Nanobody variants against a putative zinc ribbon protein from Sebaldella

The target is a putative zinc ribbon domain-containing protein from Sebaldella; the sequence shown may be one domain of it.

Target: MAEKICQSCAMTLNEEKYHGTNNDGSKNEDYCIFCFKDGDFTYEITMNEMVDKGIDFLKRFGGLNDKNREGIREILNIMYSGLKRWIE
Starting nanobody: QVQLVESGGGLVQAGDSLRLSCAASGRTSSIFLTAWFRQAPGKEREFVAAIFSIDGSTYYADSVRGRFTISKDNAKNTVNLRMNSLKSEDTAIYYCAAALAGAWIADSFSDDGVYWGQGTQVTVSS

A model of the two together, with the target as the first chain:
């Protein structure tokens, strides 16, 4: 296994402090602390909404324009569609 | 955490080439996107080029397309910017930036999830 990544947002889970928590307080092996806390997701959105958040962020970051927006959206769709949270 | 260190800047003549390097250390496996930005005196910082970690796709600002090439050296964990046919308007401080996977979630909670280097000066004299 190359790297553990959050199955919701793709954040790398290399350190214990970035792991989410189960309802008994133990380390969750699938999700990061920003997405999963006390056994539940910390926010409820669709995969399309998550992609939209990424697009909005990248606009602020300055790497997005009309020419590359659809290519970047496709990359984000591919990335998220392979994650456990979004497969079903 | 990610640390980025730029190198390769300098003073050159119009028409010359330069190669900038961005060395990444720390949680580099979290990097989703590495990009070069530049800022000339009195101007807003502008996007130059980007490379995506997932598939190696590259993107360029119109002003540099065809002249600049962004590439990744996985063995050295560096992202390079080859700058050909330099013009005086390319004079700027060049910054390397990395956006981590999940940056837009982390940005909502605490850190912005984007890391910047200190910059390297490129000066193109006529």
């Amino acid at each position: 296994m190359a790297e553990k990544i959050c199955q919701s947002c793709a954040m790398t889970l290399n350190e214990e402090k970035y792991h989410g928590t189960n309802n008994d307080g133990s380390k969750n092996e699938d999700y990061c602390i920003f997405c999963f806390k006390d056994g539940d997701f910390t926010y409820e959105i669709t995969m399309n909404e998550m992609v939209d958040k990424g697009i909005d962020f990248l606009k602020r970051f300055g790497g997005l324009n009309d020419k590359n927006r659809e290519g970047i959206r496709e990359i984000l769709n591919i990335m998220y569609s392979g994650l456990k949270r979004w497969i079903e | 955490q990610v640390q980025l260190v730029e190198s390769g800047g300098g003073l050159v003549q119009a028409g010359d080439s330069l190669r900038l390097s961005c060395a990444a250390s720390g949680r580099t496996s979290s990097i989703f996107l590495t990009a070069w930005f530049r800022q000339a005196p009195g101007k807003e910082r502008e996007f130059v080029a980007a490379i995506f970690s997932i598939d190696g796709s590259t993107y360029y600002a119109d002003s540099v397309r065809g002249r600049f090439t962004i590439s990744k050296d996985n063995a050295k964990n560096t992202v390079n910017l080859r700058m050909n046919s330099l013009k005086s308007e390319d004079t700027a401080i060049y910054y390397c930036a990395a956006a981590l996977a999940g940056a837009w979630i982390a940005d909502s909670f605490s850190d912005d999830g984007v890391y910047w280097g200190q910059g390297t000066q490129v000066t193109v004299s006529s």

Residues are numbered sequentially along each chain. Structures and outcomes alike were computed, not measured: each change in binding is a structure prediction model's judgement of that variant's interface.

1. With Ser57Gly/Tyr59Ser/Gly102Asn/Trp104Glu in place, the binder was predicted to bind the target worse than the reference, which at this point was the starting design. The first two substitutions sat in CDR2 of the binder and the other two in CDR3. Two aromatic side chains were lost: Tyr59 became a small polar serine, and Trp104 became a negatively charged glutamate. Gly102 gained a polar side chain, while Ser57 lost its own. Neither the reference nor the variant was placed reliably on the target, so there were no contacts to explain the drop. Losing two large aromatic surfaces at once was one possible cause. None of the four was kept.

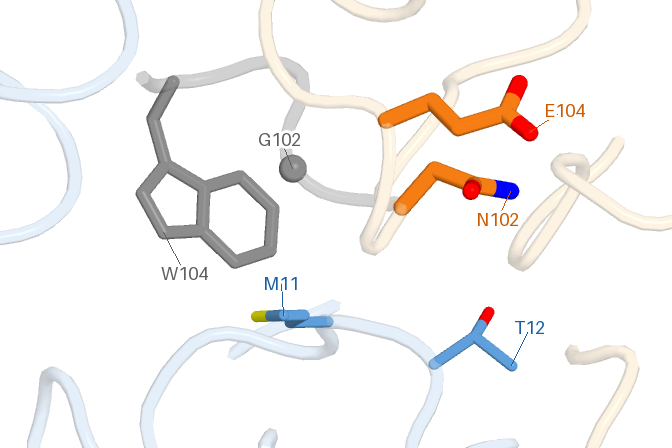
Close-up of Trp104Glu and Gly102Asn near target residues Met11 and Thr12, with the old binder laid onto the new pose; old side chains are gray, new ones orange and the target's residues blue. Only one of the repeated predictions is pictured each time, with dashes for its possible hydrogen bonds; some don't hold up in repeat predictions, and the text doesn't count them.

2. The binder with Arg27Ser/Tyr59Lys was expected to bind the target less avidly than the reference, still the starting design. Arg27Ser removed a positive charge from CDR1 of the binder, and Tyr59Lys put one into CDR2 in place of an aromatic ring. The binder's net charge was therefore unchanged, but the charge had moved and a ring had gone. The model again gave no dependable placement for either version, so the contacts could not say which substitution mattered. Both were dropped.

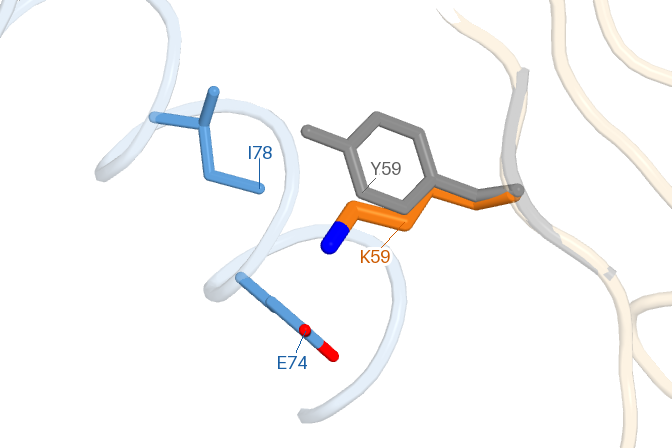
Close-up of Tyr59Lys near target residues Glu74 and Ile78, with the old binder laid onto the new pose.

3. The Phe32Tyr/Ser57Asn/Ala101Val/Gly102Arg variant was predicted to bind the target worse than the starting design. Phe32Tyr, in CDR1, kept the ring and added a hydroxyl. Ser57Asn, in CDR2, swapped one small polar side chain for a slightly larger one. In CDR3, Ala101Val added a little apolar bulk, and Gly102Arg put a long, charged side chain where there had been none. That last change was the most drastic of the four and may have been the hardest to accommodate, but with no reliable placement before or after, this was only a guess. The starting design remained the reference.

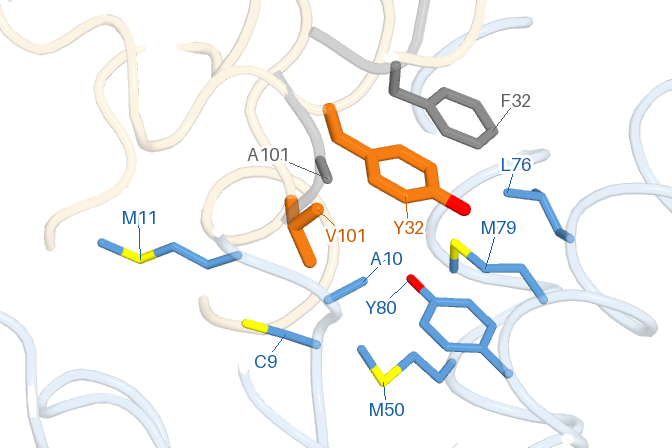
Close-up of Phe32Tyr and Ala101Val near target residues Cys9, Ala10, Met11, Met50, Leu76, Met79 and Tyr80.

4. Under Ala97Val/Ala103Arg/Asp107Ser/Ser108Trp, predicted affinity for the target went down. All four substitutions were in CDR3 of the binder. Ala97Val was a modest gain in size. Ala103Arg and Asp107Ser both shifted the loop toward positive charge, one by adding a cation and the other by removing an anion. Ser108Trp replaced a small polar side chain with the largest aromatic one. So much new bulk in one loop may have disturbed its shape, although no trustworthy contacts were available to test that. The starting design was kept.

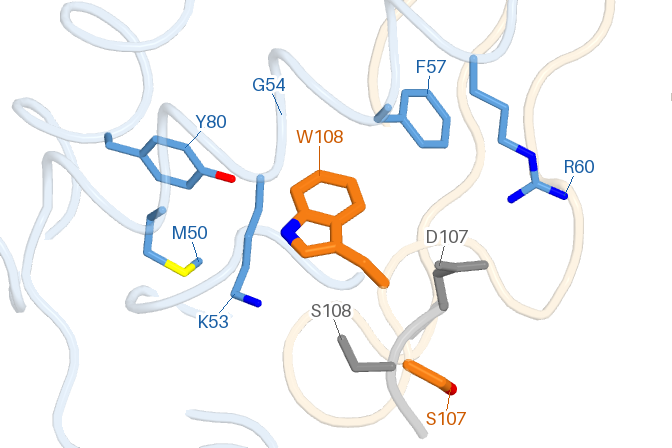
Close-up of Ser108Trp and Asp107Ser near target residues Met50, Lys53, Gly54, Phe57, Arg60 and Tyr80.

5. With Ala101Lys/Asp107Pro/Asp112Trp/Val114Trp in place, the binder was again predicted to bind the target worse than the starting design. These too were all CDR3 substitutions. Ala101Lys introduced a long, positively charged side chain, and Asp107Pro exchanged a charge for a rigid residue. Asp112Trp and Val114Trp added two large aromatic rings close together in sequence. As in the previous variant, the added bulk may have been a burden on the loop. The model settled on no dependable pose, so the effect could not be traced to any one position, and nothing was carried forward.

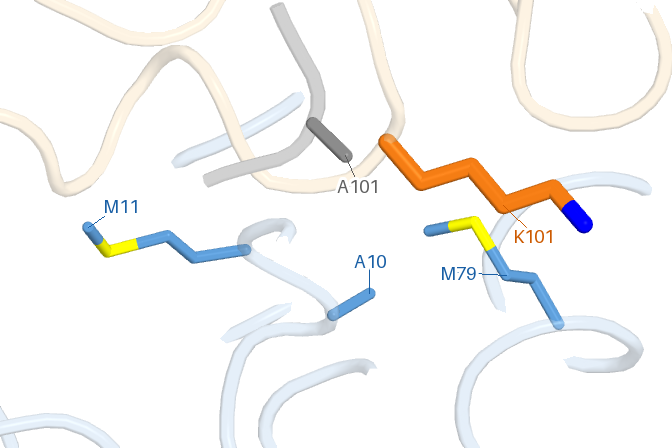
Close-up of Ala101Lys near target residues Ala10, Met11 and Met79.

6. The binder with Ser29Asn/Ile105Glu was predicted to bind the target less avidly than the reference, still the starting design. Ser29Asn, in CDR1, was a mild change from one polar side chain to another. Ile105Glu, in CDR3, was severe, replacing a greasy side chain with a negatively charged one. If Ile105 was buried against the target, a charge there would be costly. The interface was not resolved with any confidence in either version, so that remained an inference. Neither substitution was kept.

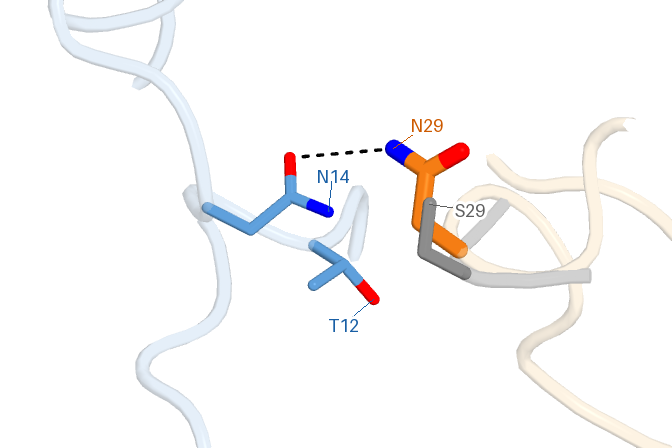
Close-up of Ser29Asn near target residues Thr12 and Asn14, with the old binder laid onto the new pose.

7. The Leu33Arg/Ala101Pro variant was predicted to bind the target far better than the starting design. It was also the first to be placed on the target with confidence. In CDR1, the new Arg33 lay against the target's Leu58 and Phe61, and its side chain hydrogen-bonded to the backbone of Gly62. In CDR3, Pro101 nestled against the target's Ala10 and Met79. Arginine may have suited its site because it offers both a long chain for apolar contact and a polar end for hydrogen bonding. The starting design had no reliable contacts for comparison, and the two substitutions came together, so their shares could not be separated. Both were carried forward, and this variant became the reference.

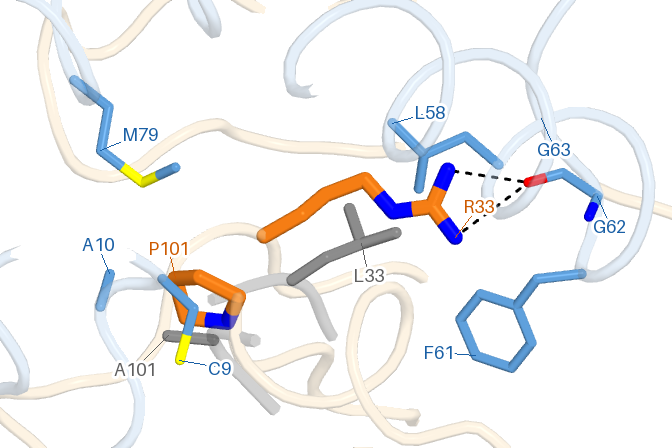
Close-up of Leu33Arg and Ala101Pro with target residues Cys9, Ala10, Leu58, Phe61, Gly62, Gly63 and Met79.

8. Under Arg27Gly/Ile54Leu, predicted affinity for the target held about steady. In the reference, Arg27 of CDR1 had only marginal contact with the target's Glu3, Thr12 and Asn14; Gly27 kept a trace of contact with Glu3 alone. In CDR2, Ile54 had rested on the target's Ile78 and Met79. Leu54 held both and reached Ile75 as well, while the neighbouring Asp55 also came up against Ile75. Leucine and isoleucine are equally greasy and similar in size, which probably explains why the exchange at 54 was tolerated. The reference did not change.

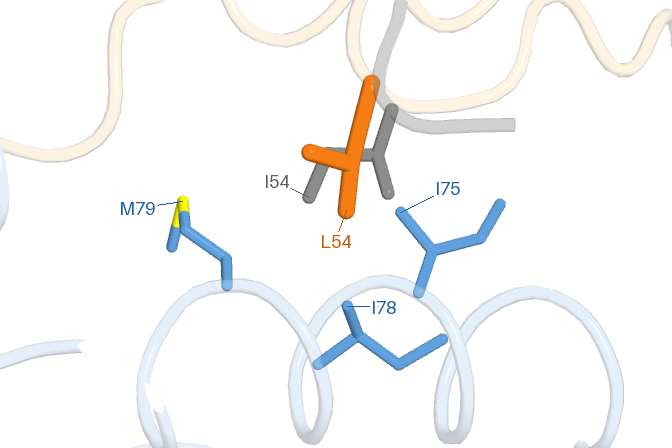
Close-up of Ile54Leu with target residues Ile75, Ile78 and Met79.

9. With Arg27His/Leu100Phe/Gly102Asp/Phe109Ile in place, the binder was predicted to bind the target far worse than the reference, and its confident pose was lost. Before the change, Phe109 of CDR3 had stacked up against the target's Met11 and Phe34. Gly102 had made slight contact with Cys9 and Met11, Arg27 had been on the fringe of the interface, and Leu100 had made no lasting contact. Asp102 may have been unwelcome because it brought a charge close to those largely apolar neighbours. The four changes could not be told apart, and all were discarded.

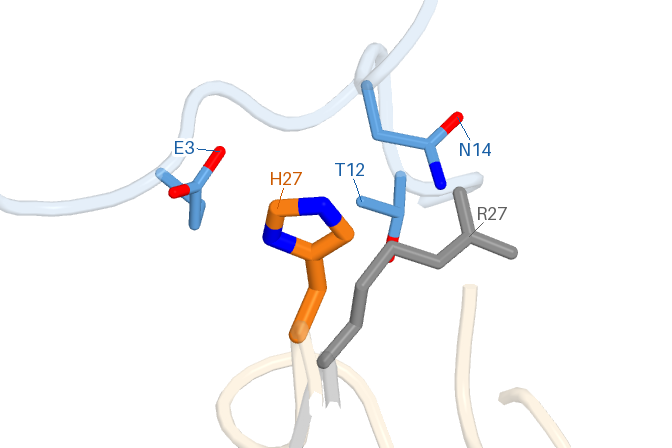
Close-up of Arg27His with target residues Glu3, Thr12 and Asn14.

10. The binder with Arg27Lys/Trp104His was expected to bind the target far less avidly than the reference. Trp104, in CDR3, had covered a broad stretch of the target's helices, touching Lys53, Gly54, Phe57, Leu76, Met79 and Tyr80, and had also hydrogen-bonded to Tyr80. Arg27 had made only light contact, and lysine preserved its positive charge. Histidine is much smaller than tryptophan and probably could not cover the same area. The variant had no dependable pose in which to check this, and the reference stood.

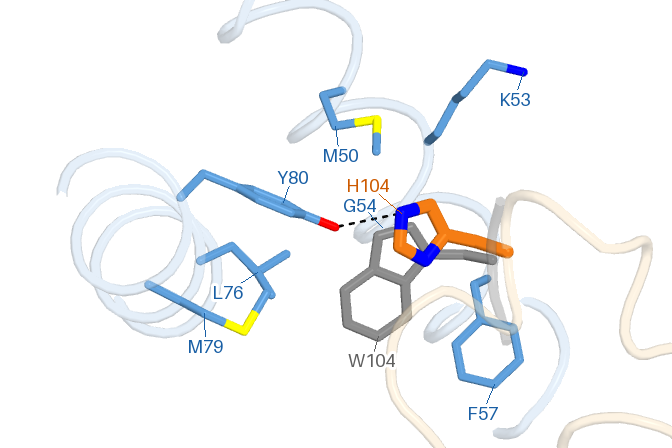
Close-up of Trp104His with target residues Met50, Lys53, Gly54, Phe57, Leu76, Met79 and Tyr80.

11. The Arg27Ile/Ser57Leu/Trp104Gly/Phe109Tyr variant was predicted to bind the target far worse than the reference. Two of the substitutions fell on substantial contacts: Trp104, with its wide footprint and its hydrogen bond to the target's Tyr80, and Phe109, which lay on Met11 and Phe34. The other two were at the margins, since Ser57 only grazed the target's Ile75 and Arg27 was a light contact. Glycine has no side chain to replace what tryptophan had covered, which was a likely reason for the loss. The pose was no longer reliable, and all four substitutions were dropped.

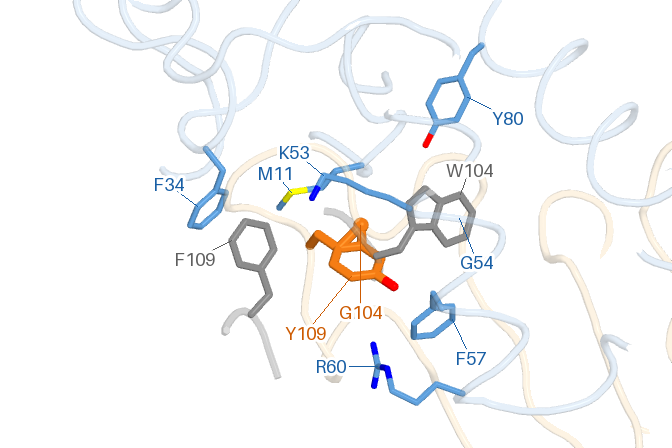
Close-up of Trp104Gly and Phe109Tyr, with the variant laid onto the earlier design's pose, near target residues Met11, Phe34, Lys53, Gly54, Phe57, Arg60 and Tyr80.

12. Under Phe52Leu/Phe109Tyr, predicted affinity for the target went down sharply. Phe52, in CDR2, had lain on the target's helical residues Ile72 and Ile75, and Phe109, in CDR3, on Met11 and Phe34. The first substitution gave up an aromatic ring for a smaller apolar side chain. The second kept the ring but added a hydroxyl, which may have been poorly matched to such apolar surroundings. With no confident pose for the variant, the loss could not be divided between them. The reference was still the Leu33Arg/Ala101Pro design.

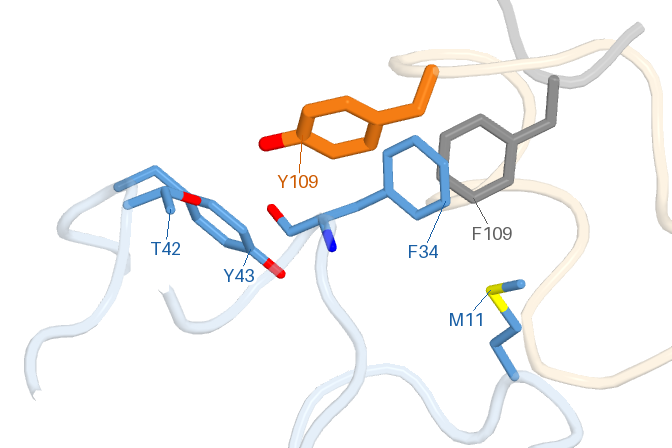
Close-up of Phe109Tyr, with the variant laid onto the earlier design's pose, near target residues Met11, Phe34, Thr42 and Tyr43.

13. With Ser29Lys/Ser30Asn/Ile105Val/Ser108Gly in place, the binder was predicted to bind the target far better than the reference. In CDR1, Ser30 had hydrogen-bonded with the target's Glu3 and Thr12. Asn30 kept the bond to Thr12, gained one from its side chain to the backbone of Ala10, and rested on Ile5. Lys29, like Ser29, only skimmed Glu3. In CDR3, Val105 stayed on Cys9 but let go of Met50, and position 108 made no lasting contact before or after. Elsewhere, Asp55 reached Ile75 and Ala106 reached Phe34, while Arg33 lost Phe61 and Asp111 came close to the like-charged Glu15. Asparagine's larger polar side chain may have helped by reaching more partners, though the four changes were never separated. All were carried forward, and this became the new reference.

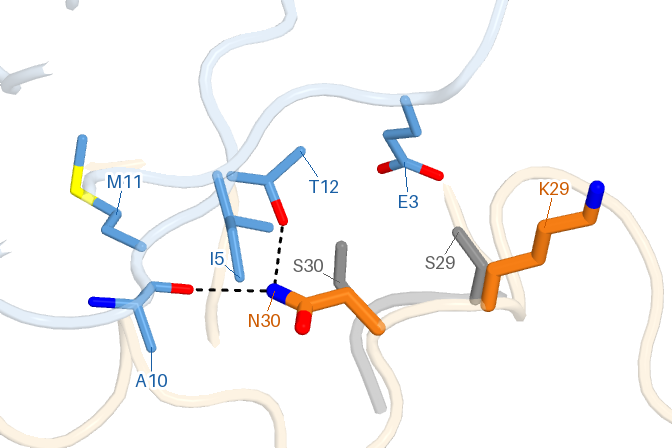
Close-up of Ser30Asn and Ser29Lys with target residues Glu3, Ile5, Ala10, Met11 and Thr12.

14. The binder with Phe32Thr/Phe109Lys was predicted to bind the target far less avidly than the reference. Phe32, in CDR1, had been set against the target's Ile75, Leu76 and Met79, and Phe109 against Phe34. Each substitution took a large aromatic side chain off an apolar surface, leaving a small polar one at 32 and a charged one at 109. Such replacements would be expected to suit greasy neighbours poorly. The confident pose disappeared, so the damage could not be apportioned, and neither change was kept.

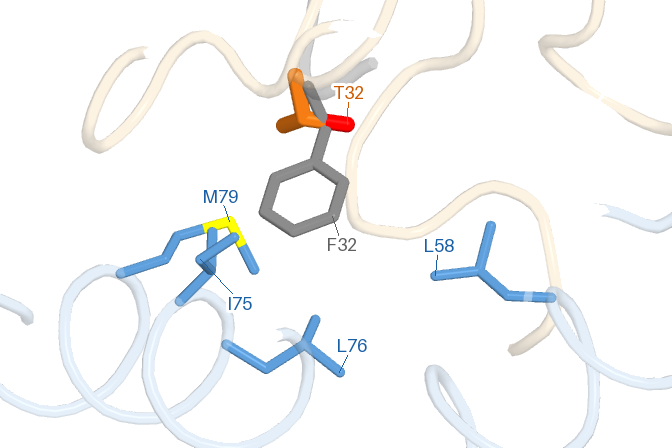
Close-up of Phe32Thr, with the variant laid onto the earlier design's pose, near target residues Leu58, Ile75, Leu76 and Met79.

15. The Arg27Phe/Ile54Phe/Asp55Leu/Phe109Ile variant was predicted to bind the target worse than the reference, though it kept a confident pose. Arg27 had been in contact with the target's Glu3 and Asn14; Phe27 had no stable contact. Phe54 took up Ile75 but gave up Ile78, Leu55 moved from Ile75 to Ile78, and Ile109 stayed on Phe34. Away from the substitutions, Val105 gained Met50 and Asp111 was no longer crowded by Glu15, but Asn30 lost Ile5 and Asp112 lost Met11. The new apolar contacts may simply not have made up for those that went. The reference was unchanged.

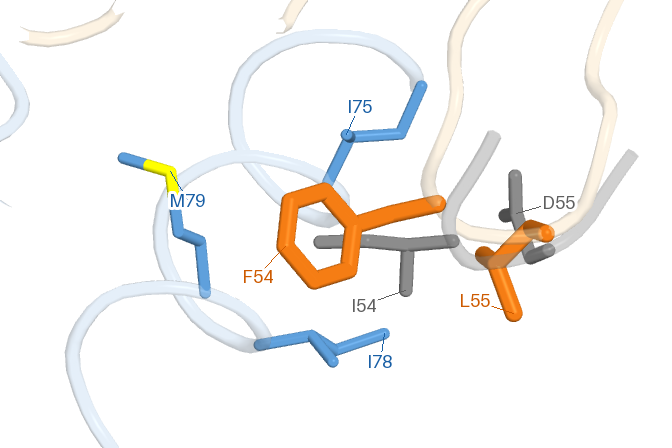
Close-up of Ile54Phe and Asp55Leu with target residues Ile75, Ile78 and Met79.

16. Under Phe52Ile/Asp55Val, predicted affinity for the target fell steeply. Both residues were in CDR2 of the binder, with Phe52 against the target's Ile72 and Ile75, and Asp55 also touching Ile75. The substitutions left two branched aliphatic side chains in place of a ring and a charge. Isoleucine is smaller than phenylalanine and may have covered less of the helix. No reliable pose remained to show what became of either contact, and both changes were rejected.

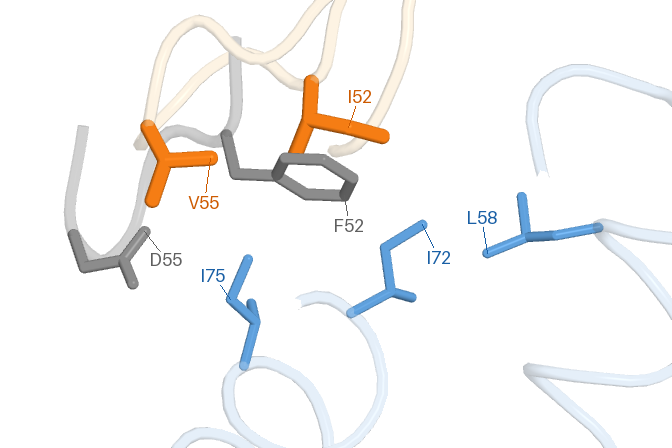
Close-up of Phe52Ile and Asp55Val with target residues Leu58, Ile72 and Ile75.

17. With Phe52Tyr/Ile54Leu/Leu100Val/Asp112Gly in place, the binder was predicted to bind the target far worse than the reference. Tyr52 kept both Ile72 and Ile75, and Leu54 added Ile75 to Ile78 and Met79. Val100 lost a faint contact with Thr12. The largest local change was at 112 in CDR3. Asp112 had lain against Met11 and Thr12 and hydrogen-bonded to Thr12, including its backbone, whereas Gly112 had only a trace of contact with Phe57. Trp104 now packed against Tyr80, but Arg27 lost Glu3, Asn30 lost Ile5 and Phe109 lost Phe34. Glycine has no side chain with which to restore the aspartate's bonds, a plausible part of the loss. The reference was retained.

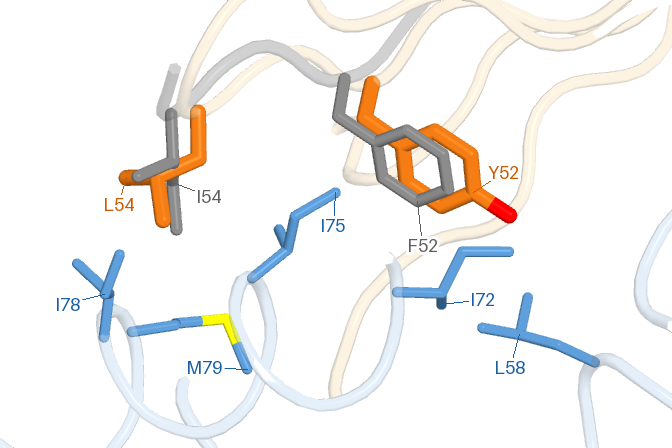
Close-up of Ile54Leu and Phe52Tyr with target residues Leu58, Ile72, Ile75, Ile78 and Met79.

The best design overall was therefore variant 13, which carried Ser29Lys/Ser30Asn/Leu33Arg/Ala101Pro/Ile105Val/Ser108Gly relative to the start and was predicted to bind far better than it.

Final nanobody: QVQLVESGGGLVQAGDSLRLSCAASGRTKNIFRTAWFRQAPGKEREFVAAIFSIDGSTYYADSVRGRFTISKDNAKNTVNLRMNSLKSEDTAIYYCAAALPGAWVADGFSDDGVYWGQGTQVTVSS

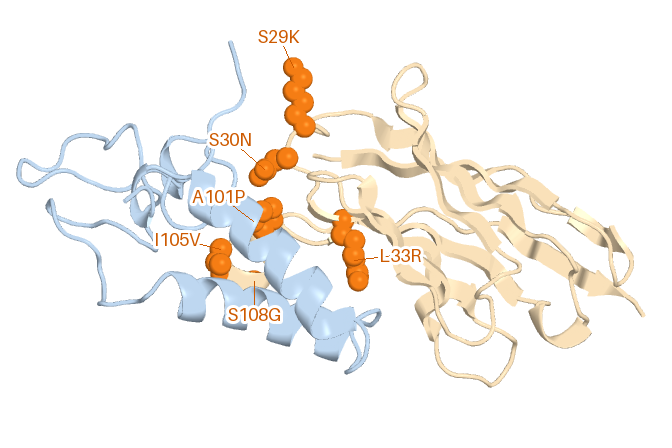
The whole final complex, with the target pale blue, the binder pale orange and the side chains that differ from the start shown as orange spheres.

What this target wants from a binder

Every variant combined at least two substitutions, so these lessons are what the predictions favor, not proven rules. The core of the modelled interface is greasy. Phe32, Phe52, Ile54 and Tyr59 of the binder cover the target's helical patch around Ile72, Ile75, Leu76, Ile78 and Met79. Positions 32 and 52 favor phenylalanine: every replacement came in a variant that did worse, even tyrosine at 52, which kept its contacts. Position 54 accepts leucine or isoleucine.

In CDR3, Trp104 calls for a large aromatic side chain that can span Lys53, Gly54, Phe57 and Leu76 and bond to Tyr80; glutamate, histidine and glycine all appeared in losing variants. Phe109, against Phe34, also seems best left alone, since isoleucine, tyrosine and lysine fared no better in company.

Around this core, the target's loops and exposed backbone favor polar partners. Asn30 and Asp112 both engage Thr12, and Arg33 reaches the backbone of Gly62. Proline at 101 and valine at 105 belong to the best design, although neither was tested alone. Arg27 looks less critical, because glycine there, paired with Ile54Leu, left the prediction about level.

The predictions advise against shrinking the aromatic residues, placing charge against the greasy patch, or filling Gly102, where asparagine, arginine and aspartate all came with losses. One weakness remains: Asp111 bonds to Tyr18 but sits close to the like-charged Glu15, and no substitution was tried there.